# A nanobody against an archaeal nucleotidyltransferase domain

A tyrosine sits on a helix of the target, offering both an aromatic face and a hydroxyl group to a potential partner. Nearby strands and loops carry aspartates, leucines and prolines. The target is a nucleotidyltransferase domain-containing protein from a Candidatus Jordarchaeia archaeon, and the binder is a 126-residue nanobody. All structures and outcomes here are computed predictions, untested by experiment.

Target sequence: MPGLELTSEVLKRLKTFFDKIEDLDFVVVYGSFARGDSTPTSDIDLALKFHTQTNYSKVSKIIMDLAKNLQVVEDRIDLLPLQEDLPIELLFKIVRDGIFITGNHESYKKFRDKTISMYLDFKLFKEKLKLQEKYLKTLIAETSPKPQK

Starting nanobody: QVQLVESGGGLVQAGGSLRLSCAASGRTLDDYAMGWFRQAPGKEREIVGAIRWIDGSTYYADSVRGRVTISRDYAQNTVYLQMNSLKPEDTAVYYCAATKYWSKMALRNELLYAYWGQGTQVTVSS

Folding the sequences together gives this model.
């Protein structure tokens, strides 16, 4: 369907679809689709937490089946398995924009709270580095040899 | 451990074509995607595109505007980057890299690529 938007009907379809997949801990929609600022060509961004290790074949089949369910081409769907080594800035965007679709709500709440805590620590660390860089730049300028004439 | 070796770089005139190769060894690539990146002098490294090994599906950055094609030879364990209508601004070191992540967002993120080749220089003269 052209112009697919995240409505209560689409949310219900997503929940019904993902409820059939037993290995899922939780499912979150995020990105422009979740924010409501998507275009007809925007991806439908989904983050999935699996109970067990996943692989490309399993994820690709879920994409194929979901695309058929939503009547969109597979290229409209971007599935991100949630794994511990993902960058914290990406994880934060998922929980900031994210709309819980289905699964273990307590697990999602723990993931969200941990992500927010880690992001705040990371953000504070980055601000400290900016101040250190500014101080070092000032120190280098004050202690550098002055150009001759 | 995956070892990646790029080849096929060199000097080419503007308007020409060039095919880069990336030979992979070490492990099976079945759960990997292979990316091509480039870094022009004085610029940050950028994604050119990627191919998912098992099914050959591809992703291309908008910056290459349909001038490149990524393919793989499953039997030779090799990924190719075909570049056409080359311009001086295509001058860069081109890198092959491998990642275990398959989403389009992840393919664009160089920090998620665990294995990198040494790079091959491409120079496009007018």
């Amino acid at each position: 369907m052209p112009g697919l938007e995240l409505t209560s009907e689409v949310l219900k379809r997503l929940k019904t679809f993902f409820d059939k997949i037993e290995d899922l801990d939780f499912v979150v929609v995020y990105g422009s689709f979740a924010r409501g600022d998507s275009t007809p060509t925007s991806d439908i961004d989904l983050a999935l937490k699996f109970h067990t290790q996943t692989n490309y074949s399993k994820v690709s089949k879920i994409i194929m089946d979901l695309a058929k369910n939503l009547q969109v081409v597979e290229d409209r769907i971007d599935l991100l398995p949630l794994q511990e080594d993902l960058p914290i800035e990406l994880l934060f965007k998922i929980v900031r924009d994210g709309i819980f679709i289905t699964g273990n709500h307590e697990s999602y709440k723990k993931f969200r709270d941990k992500t927010i805590s880690m992001y705040l620590d990371f953000k504070l660390f980055k601000e400290k580095l900016k101040l250190q860089e500014k101080y070092l730049k000032t120190l280098i300028a004050e202690t550098s040899p002055k150009p001759q004439k | 451990q995956v070892q990646l070796v790029e080849s096929g770089g060199g000097l080419v005139q503007a308007g020409g074509s060039l095919r880069l190769s990336c030979a992979a060894s070490g492990r099976t690539l079945d759960d990997y995607a292979m990316g091509w990146f480039r870094q022009a002098p004085g610029k940050e490294r950028e994604i050119v595109g990627a191919i998912r090994w098992i099914d050959g599906s591809t992703y291309y950055a908008d910056s290459v505007r349909g001038r490149v094609t990524i393919s793989r030879d499953y039997a030779q364990n090799t990924v190719y980057l075909q570049m056409n209508s080359l311009k001086p601004e295509d001058t860069a070191v081109y890198y092959c890299a491998a990642t275990k992540y398959w989403s389009k967002m992840a393919l664009r993120n160089e920090l998620l690529y665990a294995y990198w080749g040494q790079g091959t220089q491409v120079t496009v003269s007018s």

Numbering runs sequentially along each chain and follows no antibody scheme. Each design makes one replacement in the current lead, the best nanobody so far, and is compared with it. The first lead is the starting sequence, which the model cannot place on the target with confidence.

## 1. D31Y

The nanobody's D31, in CDR1, exchanges its small acidic side chain for an aromatic one. Without a reliable starting pose, the aspartate has no assignable contacts. The replacement is predicted to be damaging. The placement remains uncertain, so contacts offer no explanation, and the starting sequence stays the lead.

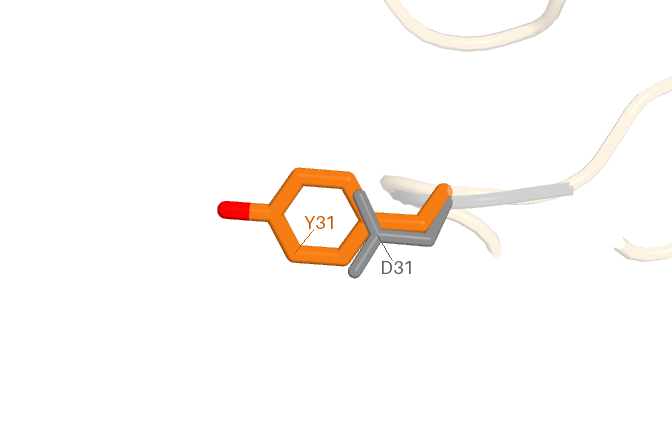
D31Y, with the old binder laid onto the new pose, the old side chain gray and the new one orange; target residues, blue in these close-ups, are too distant to be drawn. These views use one predicted model apiece and draw its polar contacts as dashes; the text follows the consensus of the predictions, so the two can differ.

## 2. M105T

In CDR3, the flexible M105, also without assignable contacts, gives way to a short, branched threonine. This is predicted to be advantageous, and the design becomes the current lead.

A credible pose now appears. T105 hydrogen-bonds to the target's Y30 and D78, makes a backbone hydrogen bond to D78, and rests against L90. Threonine's combination of hydroxyl and methyl groups plausibly suits this partly polar, partly hydrophobic spot, though the contacts alone do not show which feature matters.

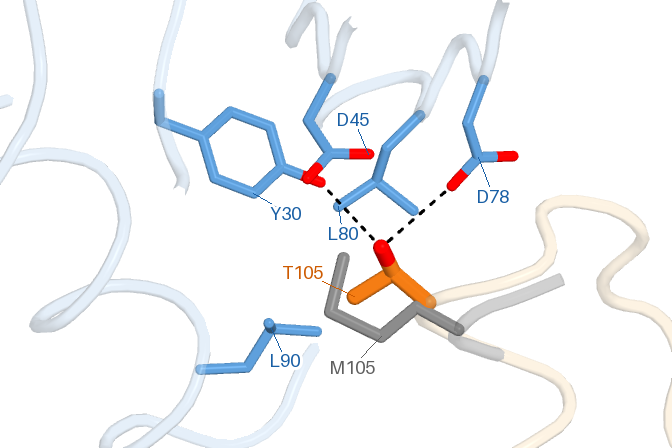
M105T beside the target's Y30, D45, D78, L80 and L90.

## 3. L112W

L112, further along CDR3, lies against L86 and P87 in a target loop. Tryptophan in its place is predicted to be severely damaging. The model can no longer position the nanobody reliably, perhaps because the rigid indole needs more room than this loop allows. Leucine stays.

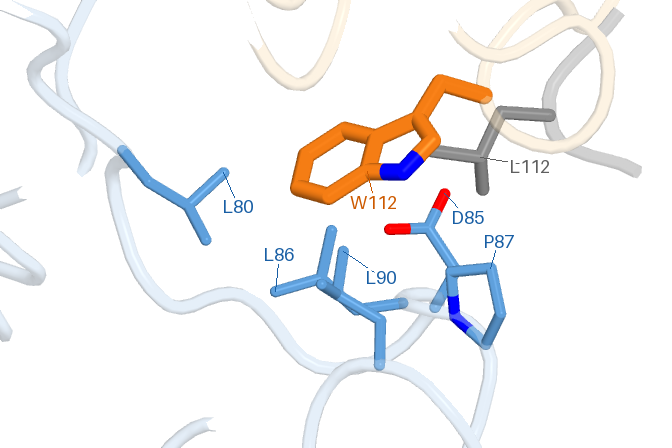
L112W near the target's L80, D85, L86, P87 and L90.

## 4. R52E

This design reverses the charge of R52, a CDR2 residue that leans on the target's helical tyrosine, Y56. The prediction is strongly damaging, with no dependable pose, and the lead keeps arginine. Its long chain and flat guanidinium group suit an aromatic neighbor. Glutamate probably covers the ring less well, and it brings negative charge toward an already acidic site.

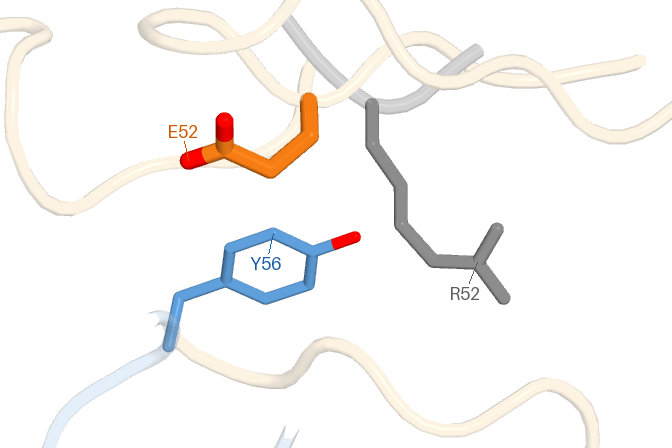
R52E next to the target's Y56.

## 5. S103G

S103 of CDR3 touches L80 on a target strand, and glycine removes its side chain altogether. The replacement is predicted to be highly damaging and is discarded. No convincing complex forms. A close fit against L80 may be lost, or glycine may leave the loop too flexible to hold its shape.

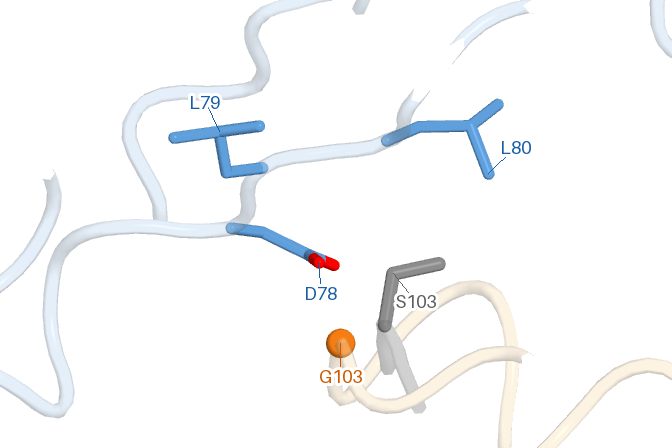
S103G alongside the target's D78, L79 and L80.

## 6. K104R

Arginine replaces K104, a CDR3 lysine that forms salt bridges with the target's D43 and D75. The lysine also hydrogen-bonds to the backbone of D75, lies against D78 and bonds to it through its own backbone. The exchange is predicted to be tolerated, with no clear gain, so the lead is unchanged.

R104 gives up the D75 salt bridge, keeps the other contacts and adds a hydrogen bond to the backbone of the target's I77. Either long, positive side chain seems able to serve this acidic patch.

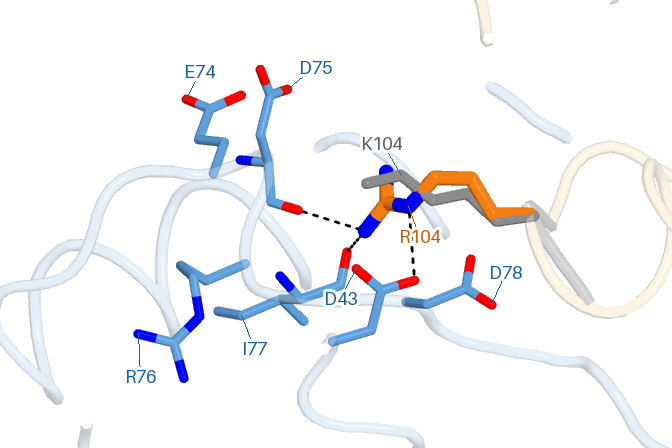
K104R among the target's D43, E74, D75, R76, I77 and D78.

## 7. W102L

W102 in CDR3 presses against the target's N55 and Y56. Leucine, smaller but still hydrophobic, is predicted to be damaging here, and the pose becomes uncertain. Hydrophobic character alone appears insufficient: the broad, flat indole probably covers this surface in a way leucine cannot. Tryptophan is retained.

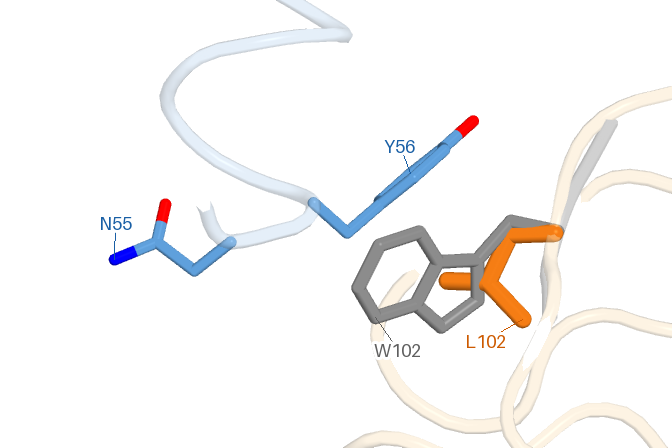
W102L facing the target's N55 and Y56.

## 8. T105S

The nanobody's T105 bonds to the target's Y30 and D78 and touches L90. Serine keeps its hydroxyl but lacks its methyl group. A large, damaging effect is predicted, and threonine remains. With serine the model finds no trustworthy pose, which suggests that a hydroxyl is not enough and that some nonpolar bulk is needed near L90.

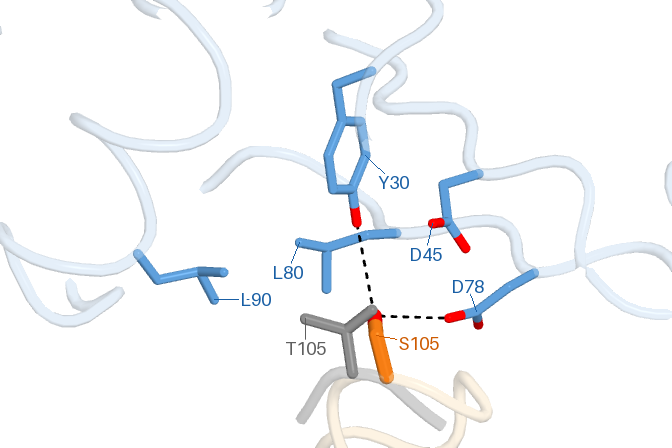
T105S with the target's Y30, D45, D78, L80 and L90.

## 9. S103Q

The nanobody's S103, in contact with the target's L80, becomes a longer polar residue, glutamine. This is predicted to be severely damaging, and the lead stands. Confidence in the placement is lost, as it is with glycine. Because the neighboring K104 bonds to the target strand through its backbone, there may be little space here for a long side chain.

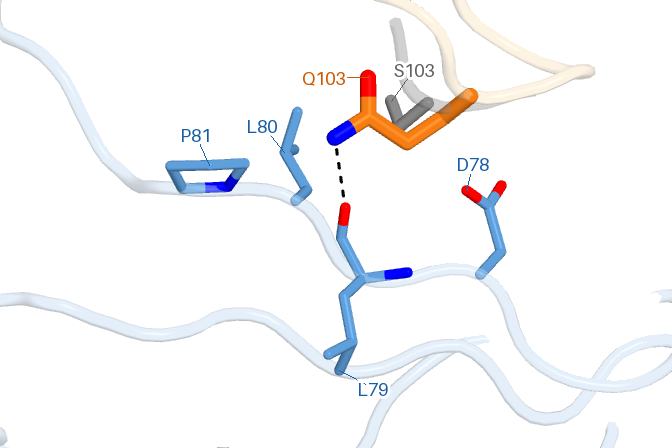
S103Q by the target's D78, L79, L80 and P81.

## 10. L112A

Alanine shortens the nanobody's L112, which touches the target's L86 and P87, to a single methyl group. The model predicts an advantageous change, and this design takes over as the current lead.

A112 touches only P87, so the gain comes despite a lost contact. Together with the tryptophan result, this suggests a cramped position where a compact side chain lets the surrounding surfaces settle together.

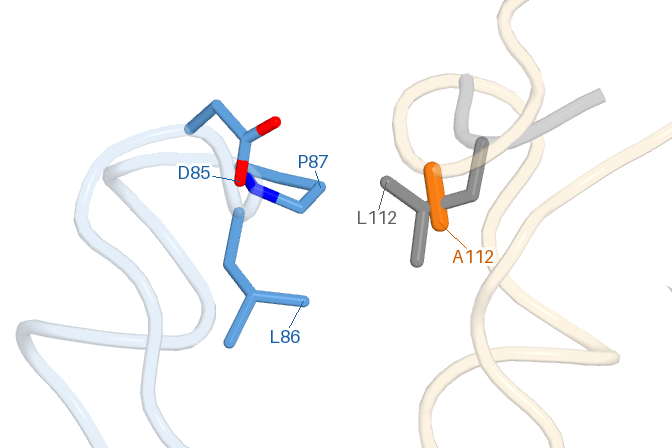
L112A opposite the target's D85, L86 and P87.

## 11. A112V

The new A112, resting on the target's P87, is enlarged to valine. This replacement is predicted to be advantageous and is carried forward.

V112 still touches just P87, while a salt bridge between the nanobody's K100 and the target's D85 disappears. The contacts do not account for the gain. One possibility is that valine fills the space beside the proline ring better than alanine, without the reach of leucine or tryptophan.

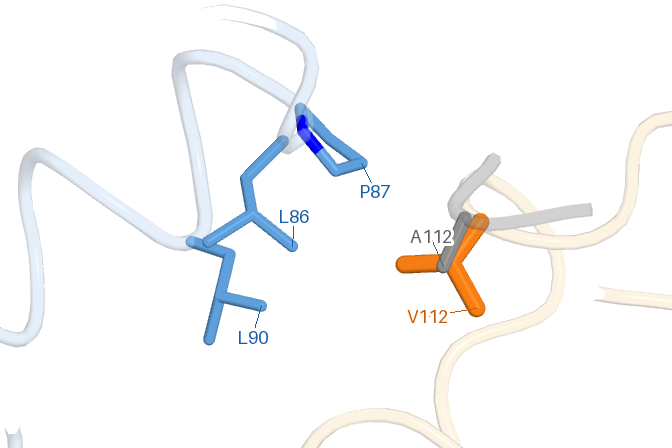
A112V close to the target's L86, P87 and L90.

## 12. Y101W

Y101 of CDR3 hydrogen-bonds to the target's D85 and lies against L86. Tryptophan at this position is predicted to be tolerated, performing about as well as the current lead, which keeps tyrosine.

W101 loses the hydrogen bond but spreads over the target's L80, P81, Q83 and L86. The wider packing presumably offsets the missing polar contact.

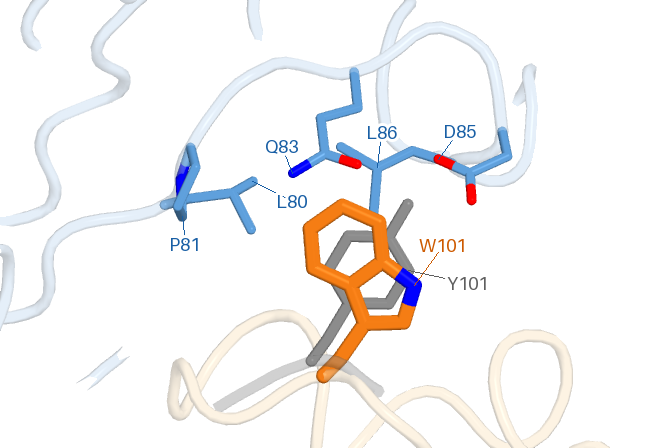
Y101W over the target's L80, P81, Q83, D85 and L86.

## 13. S103T

Threonine adds a methyl group to the nanobody's S103, beside the target's L80. Small as it is, the change is predicted to be highly damaging. It leaves no reliable pose and is dropped. Glycine, glutamine and threonine all fare badly here, which points to a narrow fit that needs a side chain but admits neither length nor branching.

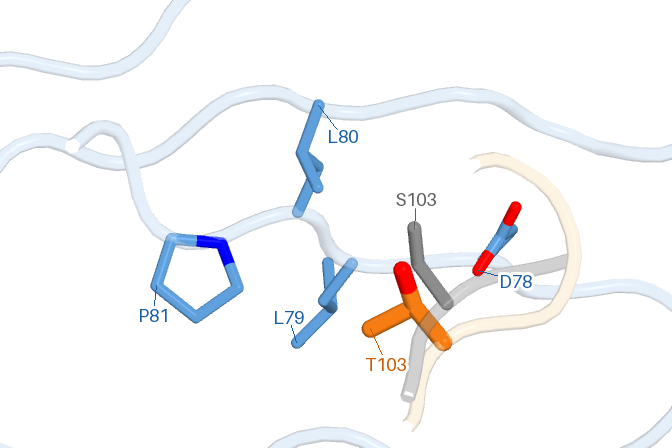
S103T against the target's D78, L79, L80 and P81.

## 14. K104E

Glutamate takes the place of the nanobody's K104, which pairs with the target's D43 and D75 and also contacts D78. The predicted effect is strongly damaging, so lysine stays. The model cannot settle on a complex, most likely because a carboxylate among these aspartates turns attraction into repulsion. The tolerance of arginine supports positive charge as the key property.

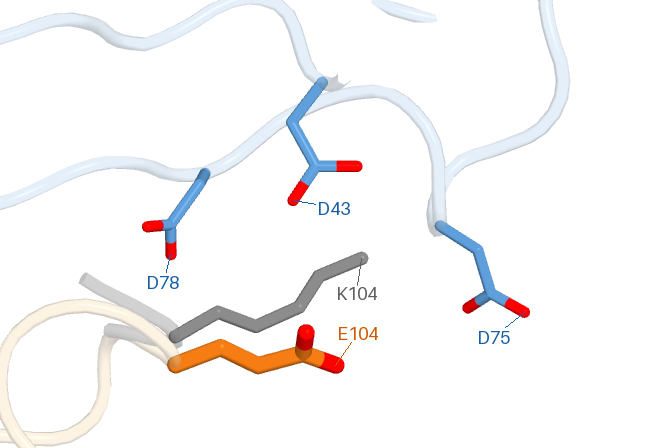
K104E amid the target's D43, D75 and D78.

## 15. T105M

This design restores the original methionine at nanobody position 105, where threonine now bonds to the target's Y30 and D78 and packs against Y30 and L90. The reversal is predicted to be tolerated, leaving performance about level, and the lead keeps threonine.

M105 lacks the side-chain hydrogen bonds but preserves the packing and the backbone bond to D78. Those side-chain bonds therefore appear dispensable, while nonpolar bulk is what threonine and methionine share and serine lacks. Threonine's earlier advantage seems to depend on context, since the only other difference from design 2 is valine in place of leucine at 112.

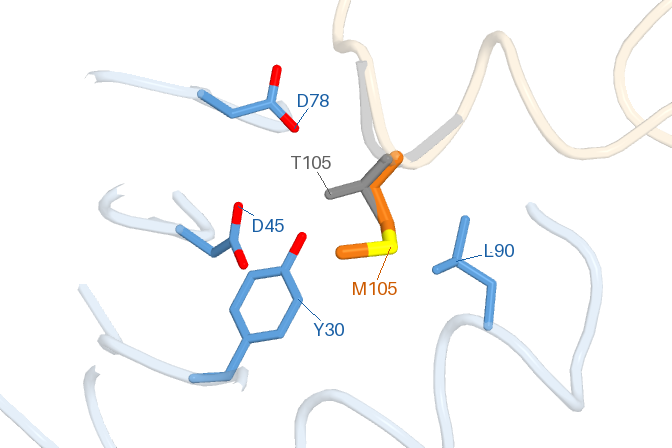
T105M near the target's Y30, D45, D78 and L90.

## 16. I54L

I54 in CDR2 sits against the target's Y56, and leucine moves its branch point one carbon outward. The replacement is predicted to be advantageous, giving a new lead.

L54 still contacts Y56, and the additions appear elsewhere. The nanobody's D31 gains a hydrogen bond to the backbone of Y56, Y101 reaches the target's L80, and W102 reaches its V59. The altered shape may let all three CDRs seat more closely.

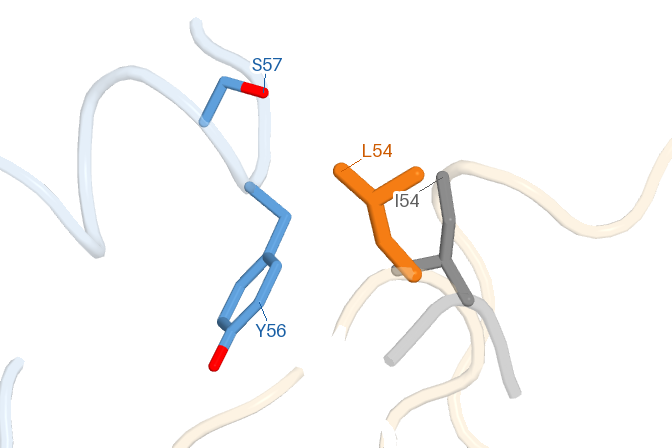
I54L beside the target's Y56 and S57.

## 17. S57R

The nanobody's S57, in CDR2, hydrogen-bonds to the target's Y56. Arginine in its place is predicted to be damaging, and serine is kept.

R57 forms a salt bridge with the target's E74, and the nanobody's S103 gains a hydrogen bond to D78. However, the bonds to Y56 from both position 57 and D31 vanish. The new pairings apparently do not make up for a looser hold on the tyrosine.

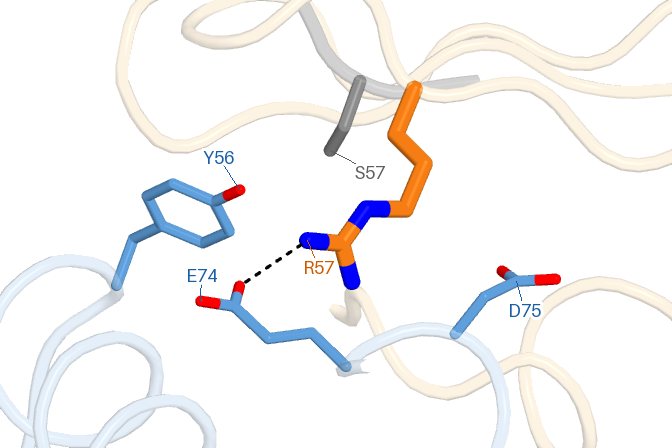
R57, introduced by S57R, with the target's Y56, E74 and D75.

## What the target asks of a binder

The best design overall is design 16, which carries I54L/M105T/L112V. It is predicted to be far better than the start, with a confidently modelled interface.

Final nanobody: QVQLVESGGGLVQAGGSLRLSCAASGRTLDDYAMGWFRQAPGKEREIVGAIRWLDGSTYYADSVRGRVTISRDYAQNTVYLQMNSLKPEDTAVYYCAATKYWSKTALRNELVYAYWGQGTQVTVSS

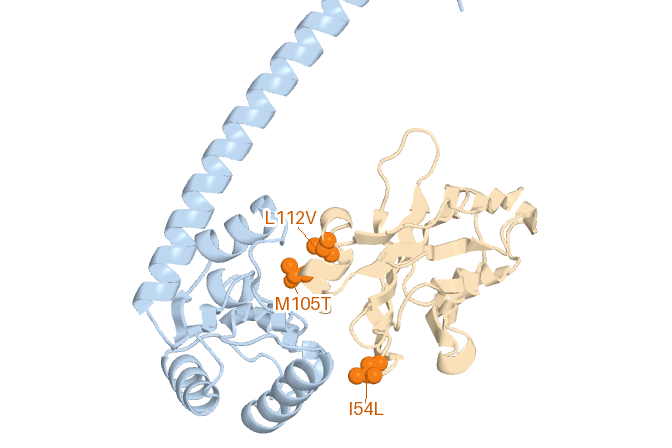
The final complex, with the target pale blue, the nanobody pale orange and the side chains that differ from the start as orange spheres.

The predictions favor a binder that surrounds the target's Y56. The nanobody's R52, L54, D55 and W102 pack around it, while D55 and S57 hydrogen-bond to it and D31 bonds to its backbone. Leucine is preferred to isoleucine at 54, and the changes to avoid are glutamate at 52, arginine at 57 and leucine at 102.

Along the target's strand from D78 to P81, the predictions favor an aromatic residue at nanobody position 101, serine at 103, and lysine or arginine at 104 to meet the aspartates. Position 105 needs some nonpolar bulk against the target's Y30 and L90, from threonine or, once valine occupies 112, methionine. Glycine, glutamine or threonine at 103, a negative charge at 104 and serine at 105 are all disfavored.

At the target's P87, which the nanobody's L111 and V112 both touch, the predictions favor a compact hydrophobic residue at 112: valine first, then alanine, then leucine, with tryptophan to be avoided.